Side-chain swaps in a minibinder against an HTH LuxR-type domain

The target was an HTH luxR-type domain-containing protein, and the sequence used may be one domain of it.

Target sequence: MNLKDEKILSAWEEKQSITGVHKITGYNWQQIAKVLSTYGIVANDTHEIILNLYDRGKNAKEISKITGYAETTVHAYLPRVRPAYNENISENAKRIKKYRQNK

The site was mostly helical, with nonpolar side chains among charged ones. The binder, a 79-residue miniprotein, faced it with its third and fourth helices.

Starting binder sequence: SEEIKRRARELGAEFVKIVRDAGHPETAERARKAFKAFVDGKVKEAKPEIFRLFLQVQDSVPEAEPLMDKFTQIAAEAN

Here is the predicted structure of the unmutated complex.
Amino acid sequence: MNLKDEKILSAWEEKQSITGVHKITGYNWQQIAKVLSTYGIVANDTHEIILNLYDRGKNAKEISKITGYAETTVHAYLPRVRPAYNENISENAKRIKKYRQNK
Amino acid sequence: SEEIKRRARELGAEFVKIVRDAGHPETAERARKAFKAFVDGKVKEAKPEIFRLFLQVQDSVPEAEPLMDKFTQIAAEAN
């Protein structure tokens, strides 16, 4: 888990809203939504709709067509798409045991 | 298209009835209005509200789950 993710998740525990996390951390709502979704947190009704359709096998383009949300909005609410190959770039230490504790 | 509107009207009536019969009259009325808005061409606004209603009753009215699958198909065609 990187420092950005830690800051967002900590702020979420305190504020319980994307707006509140934005005010504490300065990250934009898309960055916040992406992190919350990646760690299994559902932030609002829009997020729940998008994740439900995603869990049913729909991709972002299909979800956009189905819901009418802009594709960029849908992408923001979905978990990170390339976790396996890019995991050590996020250097969330899931793969590098020693460094997980420093994130 | 008139076929998409007809399918949405029929699905909406079925969903409203199931939800009302399950003891959720306020949710059923919200559903009736949302499907009417969809049929009347306010598709962009109606889609999220209809999905919210399906998810709201997901645990309490499991009989509605197949209708959500059908609506997903209709919604994909109604852009």

Every structure and outcome here was computed, so statements about binding are predictions and not measurements.

The target offered a nonpolar patch of Ile49, Leu53 and Ile66, with Asp45, Glu48, Asn52, Arg56 and Arg100 nearby. From binder helix 3, Lys47 hydrogen-bonded to the backbone of target Lys65, Phe51 lay against Ile49 and Ile66, and Leu55 against Glu48, Ile49 and Asn52. From helix 4, Glu65, Met68 and Asp69 met target Arg56, while Thr72 and Ala75 touched Ile66. Each round applied swaps to the binder that ranked best so far, called the current lead.

Round 1 tried E65K in helix 4, and the prediction came out about level with the starting design. Binder Glu65 had formed a salt bridge with target Arg56, whereas lysine found no steady partner. That bridge seemed dispensable, perhaps because binder Asp69 also paired with the arginine. The swap was not kept.

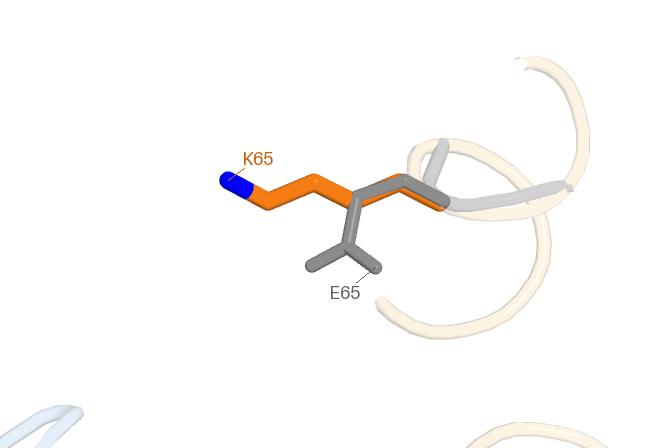
E65K, with the old binder laid onto the new pose, the old side chain gray and the new one orange; target residues, blue in these close-ups, are too distant to be drawn here. Throughout, dashed lines are the polar contacts of just the one model drawn; some don't hold up in repeat predictions, and the text doesn't count them.

Round 2 tried M68R, which came out far behind in the prediction. Met68 in helix 4 had rested against target Arg56, and with arginine in its place the model could not dock the binder with confidence. Replacing a neutral side chain with a positive one beside another positive charge was a plausible cause.

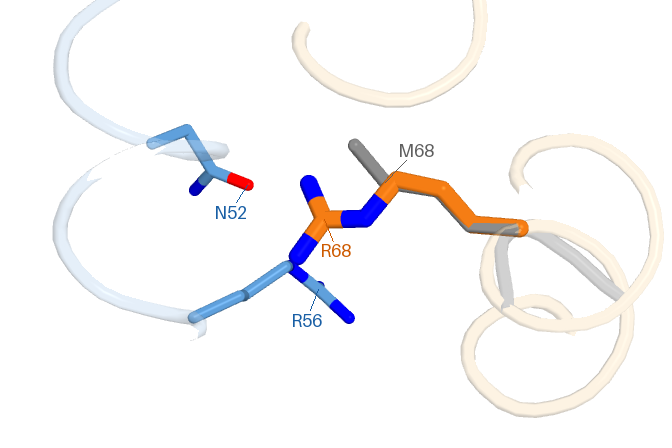
M68R overlaid on the earlier pose, with target Asn52 and Arg56.

Round 3 combined R52D, E65A and A75I, and the calculation strongly disfavored the set. No reliable complex emerged. In helix 3, binder Arg52 had lain against target Asp45, so an aspartate there may have met repulsion. In helix 4, alanine could not keep the bridge from Glu65 to target Arg56, and isoleucine added bulk where Ala75 had touched target Ile66. The blame could not be divided.

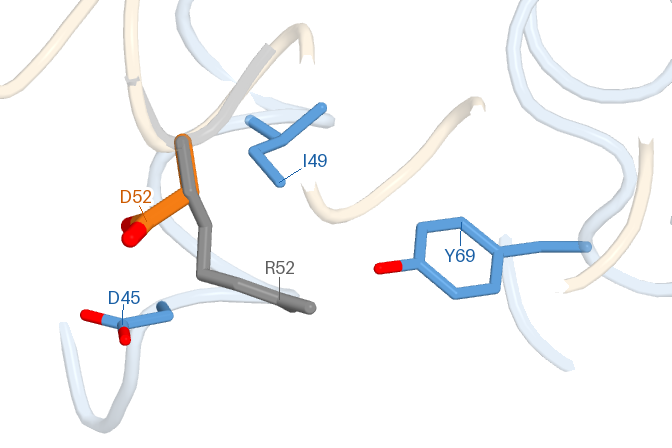
R52D overlaid on the earlier pose, with target Asp45, Ile49 and Tyr69.

Round 4 tried M68F, which came out ahead in the prediction and became the current lead. Methionine had touched only target Arg56, while phenylalanine also reached Leu53. A flat, nonpolar ring can lie along an arginine and cover a leucine, which may explain the gain. Elsewhere, binder Lys47 moved its hydrogen bond from the backbone of target Lys65 to that of Ile66, binder Ala76 met both residues, and binder Pro48 left target Tyr69.

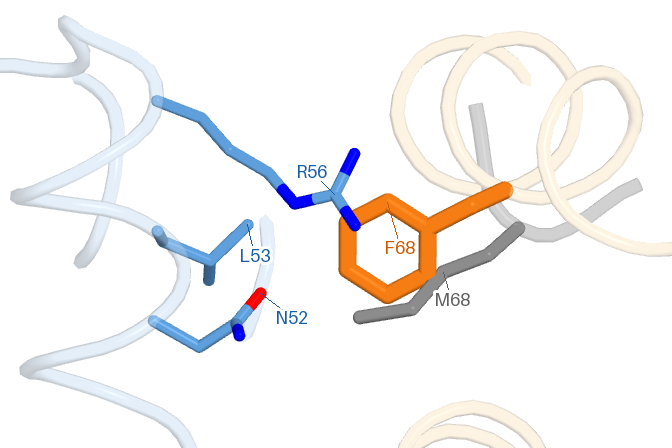
M68F with target Asn52, Leu53 and Arg56.

Round 5 made E65Q, T72F and Q73E, all in helix 4. By the model, this variant was less likely to bind than the current lead. Gln65 kept a hydrogen bond to target Arg56 in place of the salt bridge, and position 73 had no steady contact before or after. Where Thr72 had touched only target Ile66, Phe72 also reached Leu53, Arg56 and Lys58, but binder Phe68 lost Leu53. The two rings may have competed for the same surface, though no swap was isolated.

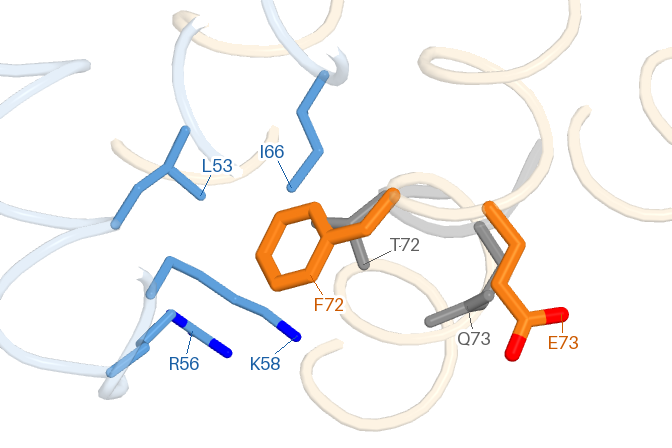
T72F and Q73E with target Leu53, Arg56, Lys58 and Ile66.

Round 6 brought together L55R, F68L and Q73D, and fell far behind in the prediction. The model gave no dependable binding arrangement. Arginine put a charge in helix 3 where Leu55 had covered target Ile49, and leucine removed the ring that had spanned target Leu53 and Arg56. Either could have mattered, while position 73 had held no steady contact to lose.

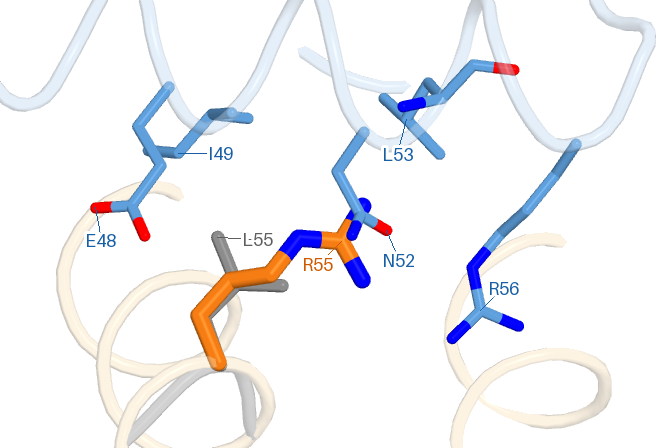
L55R overlaid on the earlier pose, with target Glu48, Ile49, Asn52, Leu53 and Arg56.

Round 7 made K42R, F68M and T72I. The calculation favored this variant over the Phe68 design, and it became the current lead. Position 42, in a binder loop, had no steady target contact as either residue. The restored Met68 touched Arg56 but not Leu53, and Ile72 now covered target Leu53, Arg56 and Ile66, where threonine had reached only Ile66. Binder Lys47 and Pro48 regained their original contacts, and Ala76 lost its own. Isoleucine keeps threonine's branch near the backbone but trades the hydroxyl for more hydrocarbon, which plausibly suited the patch. Its effect was not separated from the other swaps.

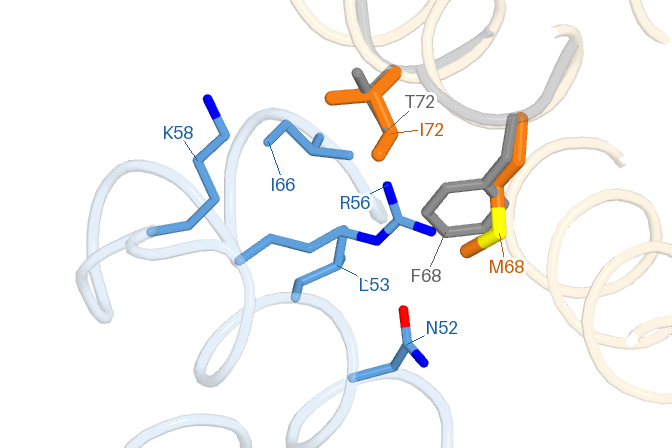
T72I and F68M, with the old binder laid onto the new pose, beside target Leu53, Arg56 and Ile66.

Round 8 tried K47Q, L55D and M68H, leaving the binder far less likely to bind, by the model. Its placement on the target became uncertain. Lys47 had held the backbone of target Lys65 and touched Ile66 and Thr67, and Met68 had lain on Arg56. Asp55 would have set a negative charge beside target Glu48 and withdrawn nonpolar cover from Ile49, one possible cause among the three swaps.

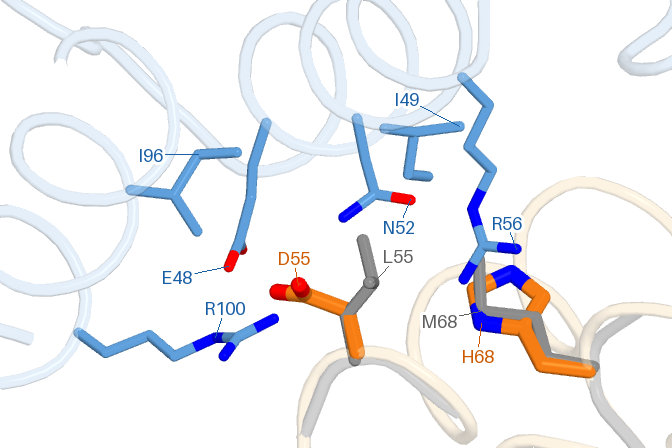
L55D and M68H overlaid on the earlier pose, with target Glu48, Ile49, Asn52, Arg56 and Arg100.

Round 9 combined P48Y, R52Q and A75Q, which the calculation heavily disfavored. The model settled on no trustworthy pose. The compact binder residues Pro48 and Ala75, against target Tyr69 and Ile66 respectively, had both been enlarged, and position 52 had lost its positive charge near target Asp45. Crowding or the lost charge might have been responsible.

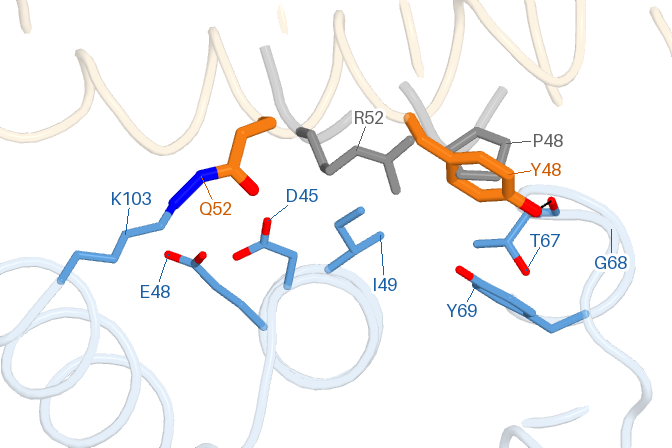
P48Y and R52Q with target Asp45, Glu48, Ile49 and Tyr69.

Round 10 made F51W, Q58E and A75I, and came out behind the current lead in the prediction. Trp51 kept phenylalanine's contacts with target Ile49 and Ile66 and added Leu53. Further along helix 3, Glu58 turned glutamine's hydrogen bond with target Arg100 into a salt bridge, and Ile75 touched target Lys65 as well as Ile66. However, binder Ile72 lost Leu53 and Arg56 while gaining Lys58, and binder Arg52 left Asp45. The added bulk may have displaced packing that was worth more than the new contacts.

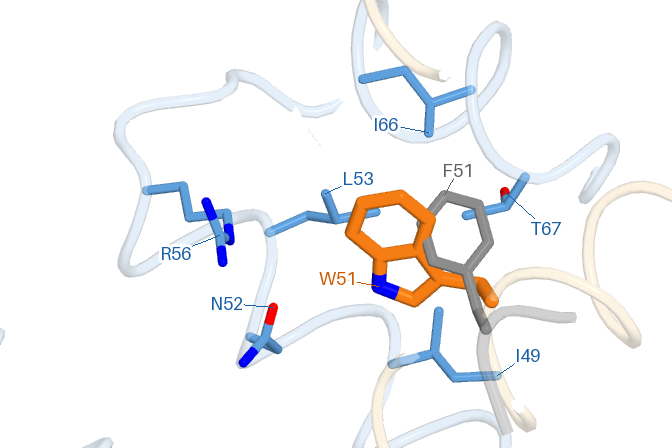
F51W with target Ile49, Leu53, Ile66 and Thr67.

Round 11 tried R52Y, D59Q and I72M. The model rated this variant much less likely to bind. Tyr52 still lay against target Asp45, though without a positive charge. Asp59 in helix 3 had formed a salt bridge with target Arg100, which glutamine only grazed. Met72 kept target Leu53 and Arg56 but lost Ile66. Any of these losses could have contributed.

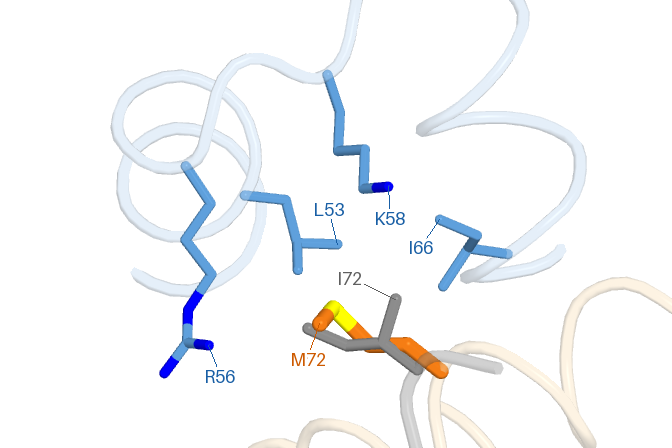
I72M with target Leu53, Arg56, Lys58 and Ile66.

Round 12 tried I72L alone, and it landed far behind in the prediction. Leucine kept only target Leu53, giving up Arg56 and Ile66, while binder Lys47 gained a hydrogen bond to the Ile66 backbone. Leucine and isoleucine are the same size and similarly nonpolar, so the result pointed to shape. A branch next to the backbone seemed to fit this spot better than one further out.

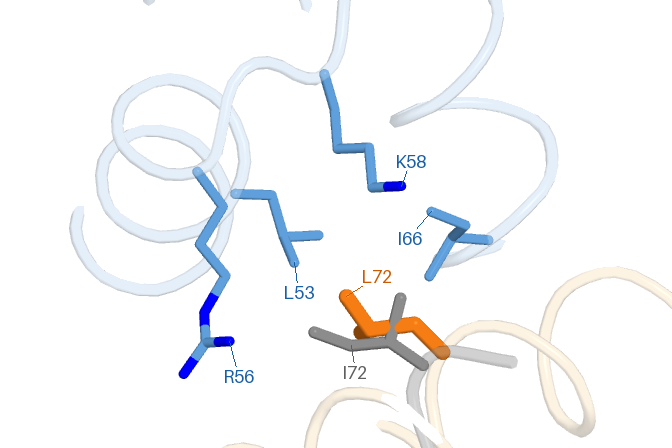
I72L with target Leu53, Arg56, Lys58 and Ile66.

Round 13 made I72P, also strongly disfavored by the calculation. Proline touched target Leu53 and Ile66 but not Arg56. Binder Lys47 shifted its hydrogen bond to the Ile66 backbone, Ala76 met Ile66, and Pro48 left target Tyr69. Proline cannot donate a backbone hydrogen bond, so it may have strained helix 4 besides covering less of the target.

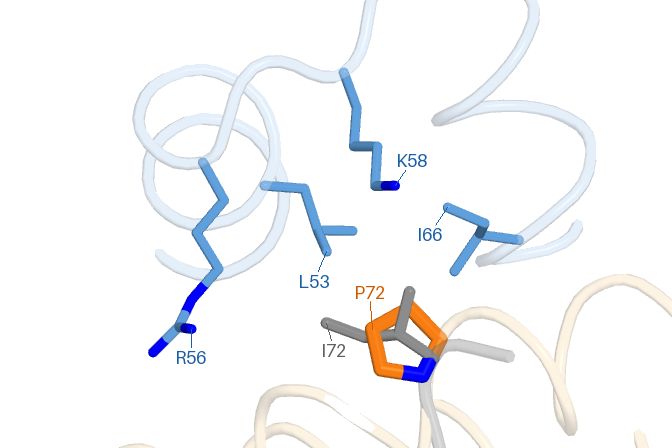
I72P with target Leu53, Arg56, Lys58 and Ile66.

Round 14 combined V39I, L55R and M68L, and the variant trailed far behind in the prediction. Position 39 in helix 2 had no steady target contact either way. Arg55 formed salt bridges with target Asp45 and Glu48, but it gave up leucine's contacts with Ile49 and Asn52 and its backbone hydrogen bond to Arg100. It also came close to the like charges of target Arg100 and Lys103. Leu68 scarcely reached Arg56, binder Glu65 lost its bridge to that residue, and Ile72 lost target Ile66. The new salt bridges apparently did not make up for the combined losses.

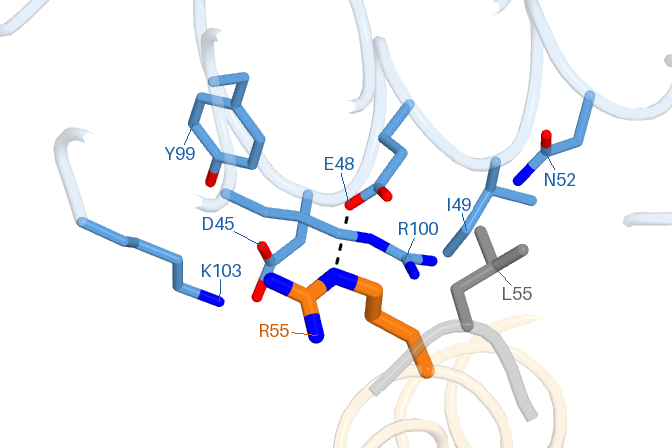
L55R with target Asp45, Glu48, Ile49, Arg100 and Lys103.

Round 15 tried P48D, D69N and I72K, a set far less likely to bind, by the model. No convincing complex formed. The swaps removed the proline against target Tyr69, neutralized a salt-bridge partner of target Arg56, and put lysine on the nonpolar patch near Arg56 and Lys58. The lysine looked poorly suited, but it was not tested alone.

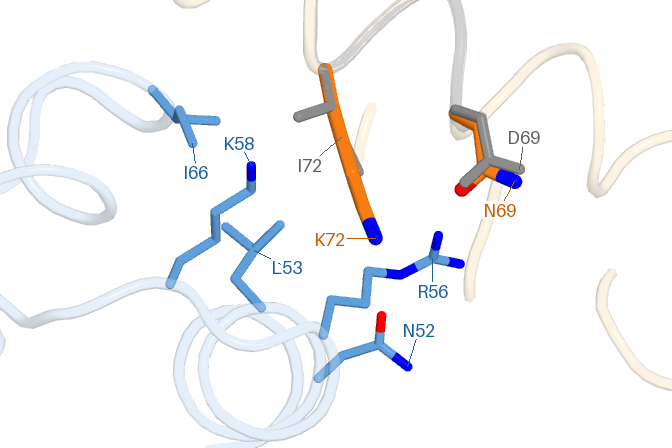
I72K and D69N overlaid on the earlier pose, with target Leu53, Arg56, Lys58 and Ile66.

Round 16 made K44N, and the calculation was essentially indifferent. Both side chains, early in helix 3, only brushed target Thr67 and Gly68. This edge position seemed to contribute little, and the current lead stayed.

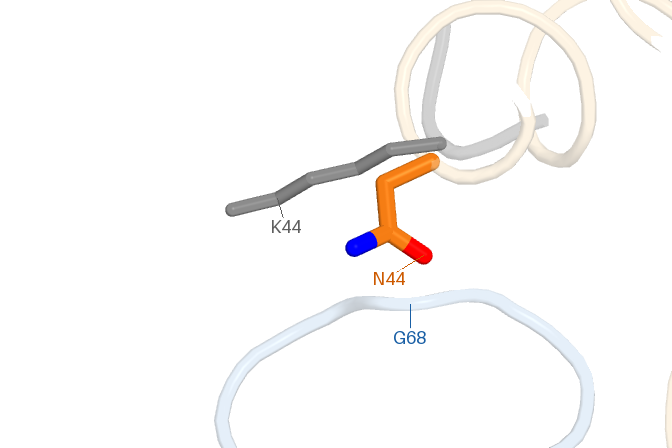
K44N with target Gly68.

Round 17 tried L55H, which came out far behind in the prediction. Leu55 had fitted against target Glu48, Ile49 and Asn52, and with histidine the model could not place the binder reliably. A flat, polar ring was probably a poor substitute for hydrocarbon over Ile49.

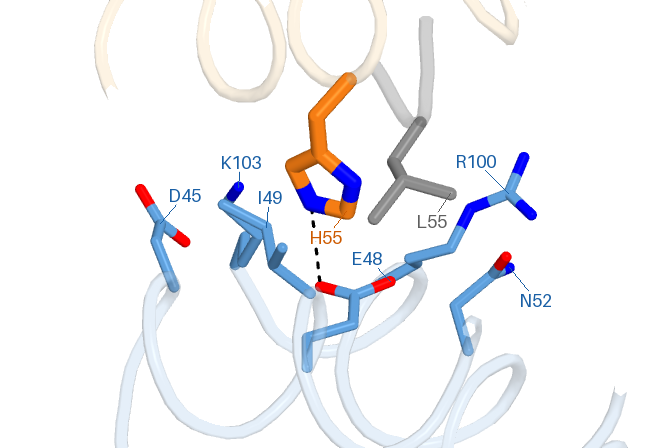
L55H with target Asp45, Glu48, Ile49, Asn52 and Arg100.

Round 18 tried D69H in helix 4, which was about as likely to bind as the current lead, by the model, and was not kept. Histidine replaced the salt bridge to target Arg56 with a hydrogen bond. As in round 1, one acid beside this arginine appeared expendable when the other remained in the sequence.

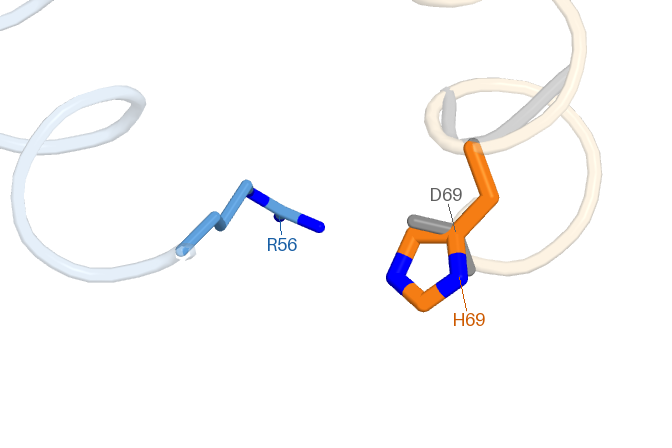
D69H with target Arg56.

Round 19 made L55R alone, and the calculation disfavored it by a wide margin. Arginine touched target Glu48 and Asn52 and formed a salt bridge with Glu48. It left Ile49, lost the backbone hydrogen bond to Arg100, and sat near the positive charges of target Arg56 and Arg100. Binder Ile72 also lost target Ile66. This swap was enough to cause a large predicted loss, probably through poorer nonpolar packing and charge repulsion.

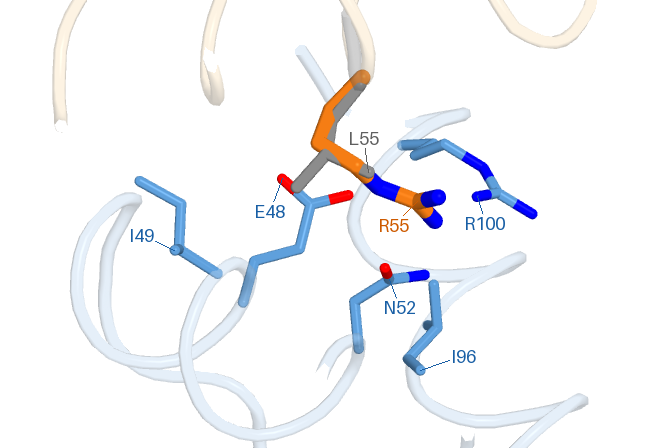
L55R with target Glu48, Ile49, Asn52, Ile96 and Arg100.

The best design overall was the one from round 7. It differed from the start only by K42R and T72I, since position 68 had returned to methionine. It came out far ahead of the start in the prediction, with a confidently modelled interface.

Final binder sequence: SEEIKRRARELGAEFVKIVRDAGHPETAERARKAFKAFVDGRVKEAKPEIFRLFLQVQDSVPEAEPLMDKFIQIAAEAN

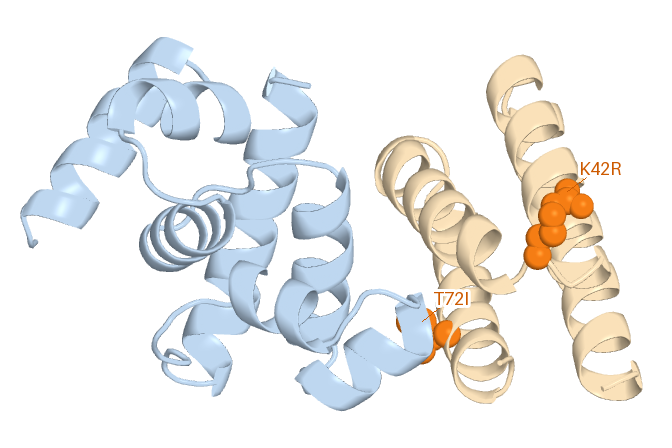
The final complex, with the target pale blue, the binder pale orange and the side chains that differ from the start as orange spheres.

Against this target, the predictions favored a closely fitted nonpolar core over Ile49, Leu53 and Ile66. At binder position 55 they favored leucine, and every charged or polar replacement came with a large loss. At position 72 they favored isoleucine, with its branch near the backbone, over leucine or proline. Position 68 accepted methionine or phenylalanine against target Arg56, but not arginine. Phe51 and the small Ala75 completed the core, and enlarging them was disfavored, though only in combination with other swaps.

Around that core, the preferred design kept Lys47 on the backbone of target Lys65, Pro48 against Tyr69, Arg52 by Asp45, and Gln58 and Asp59 paired with Arg100. None of these was changed alone, so their individual worth remained uncertain. Binder Lys44, Glu65 and Asp69 each tolerated the single swap tried. The predictions argued against positive charge at positions 55 and 68 near the target's arginines, and against extra bulk or new salt bridges that came at the cost of existing nonpolar packing.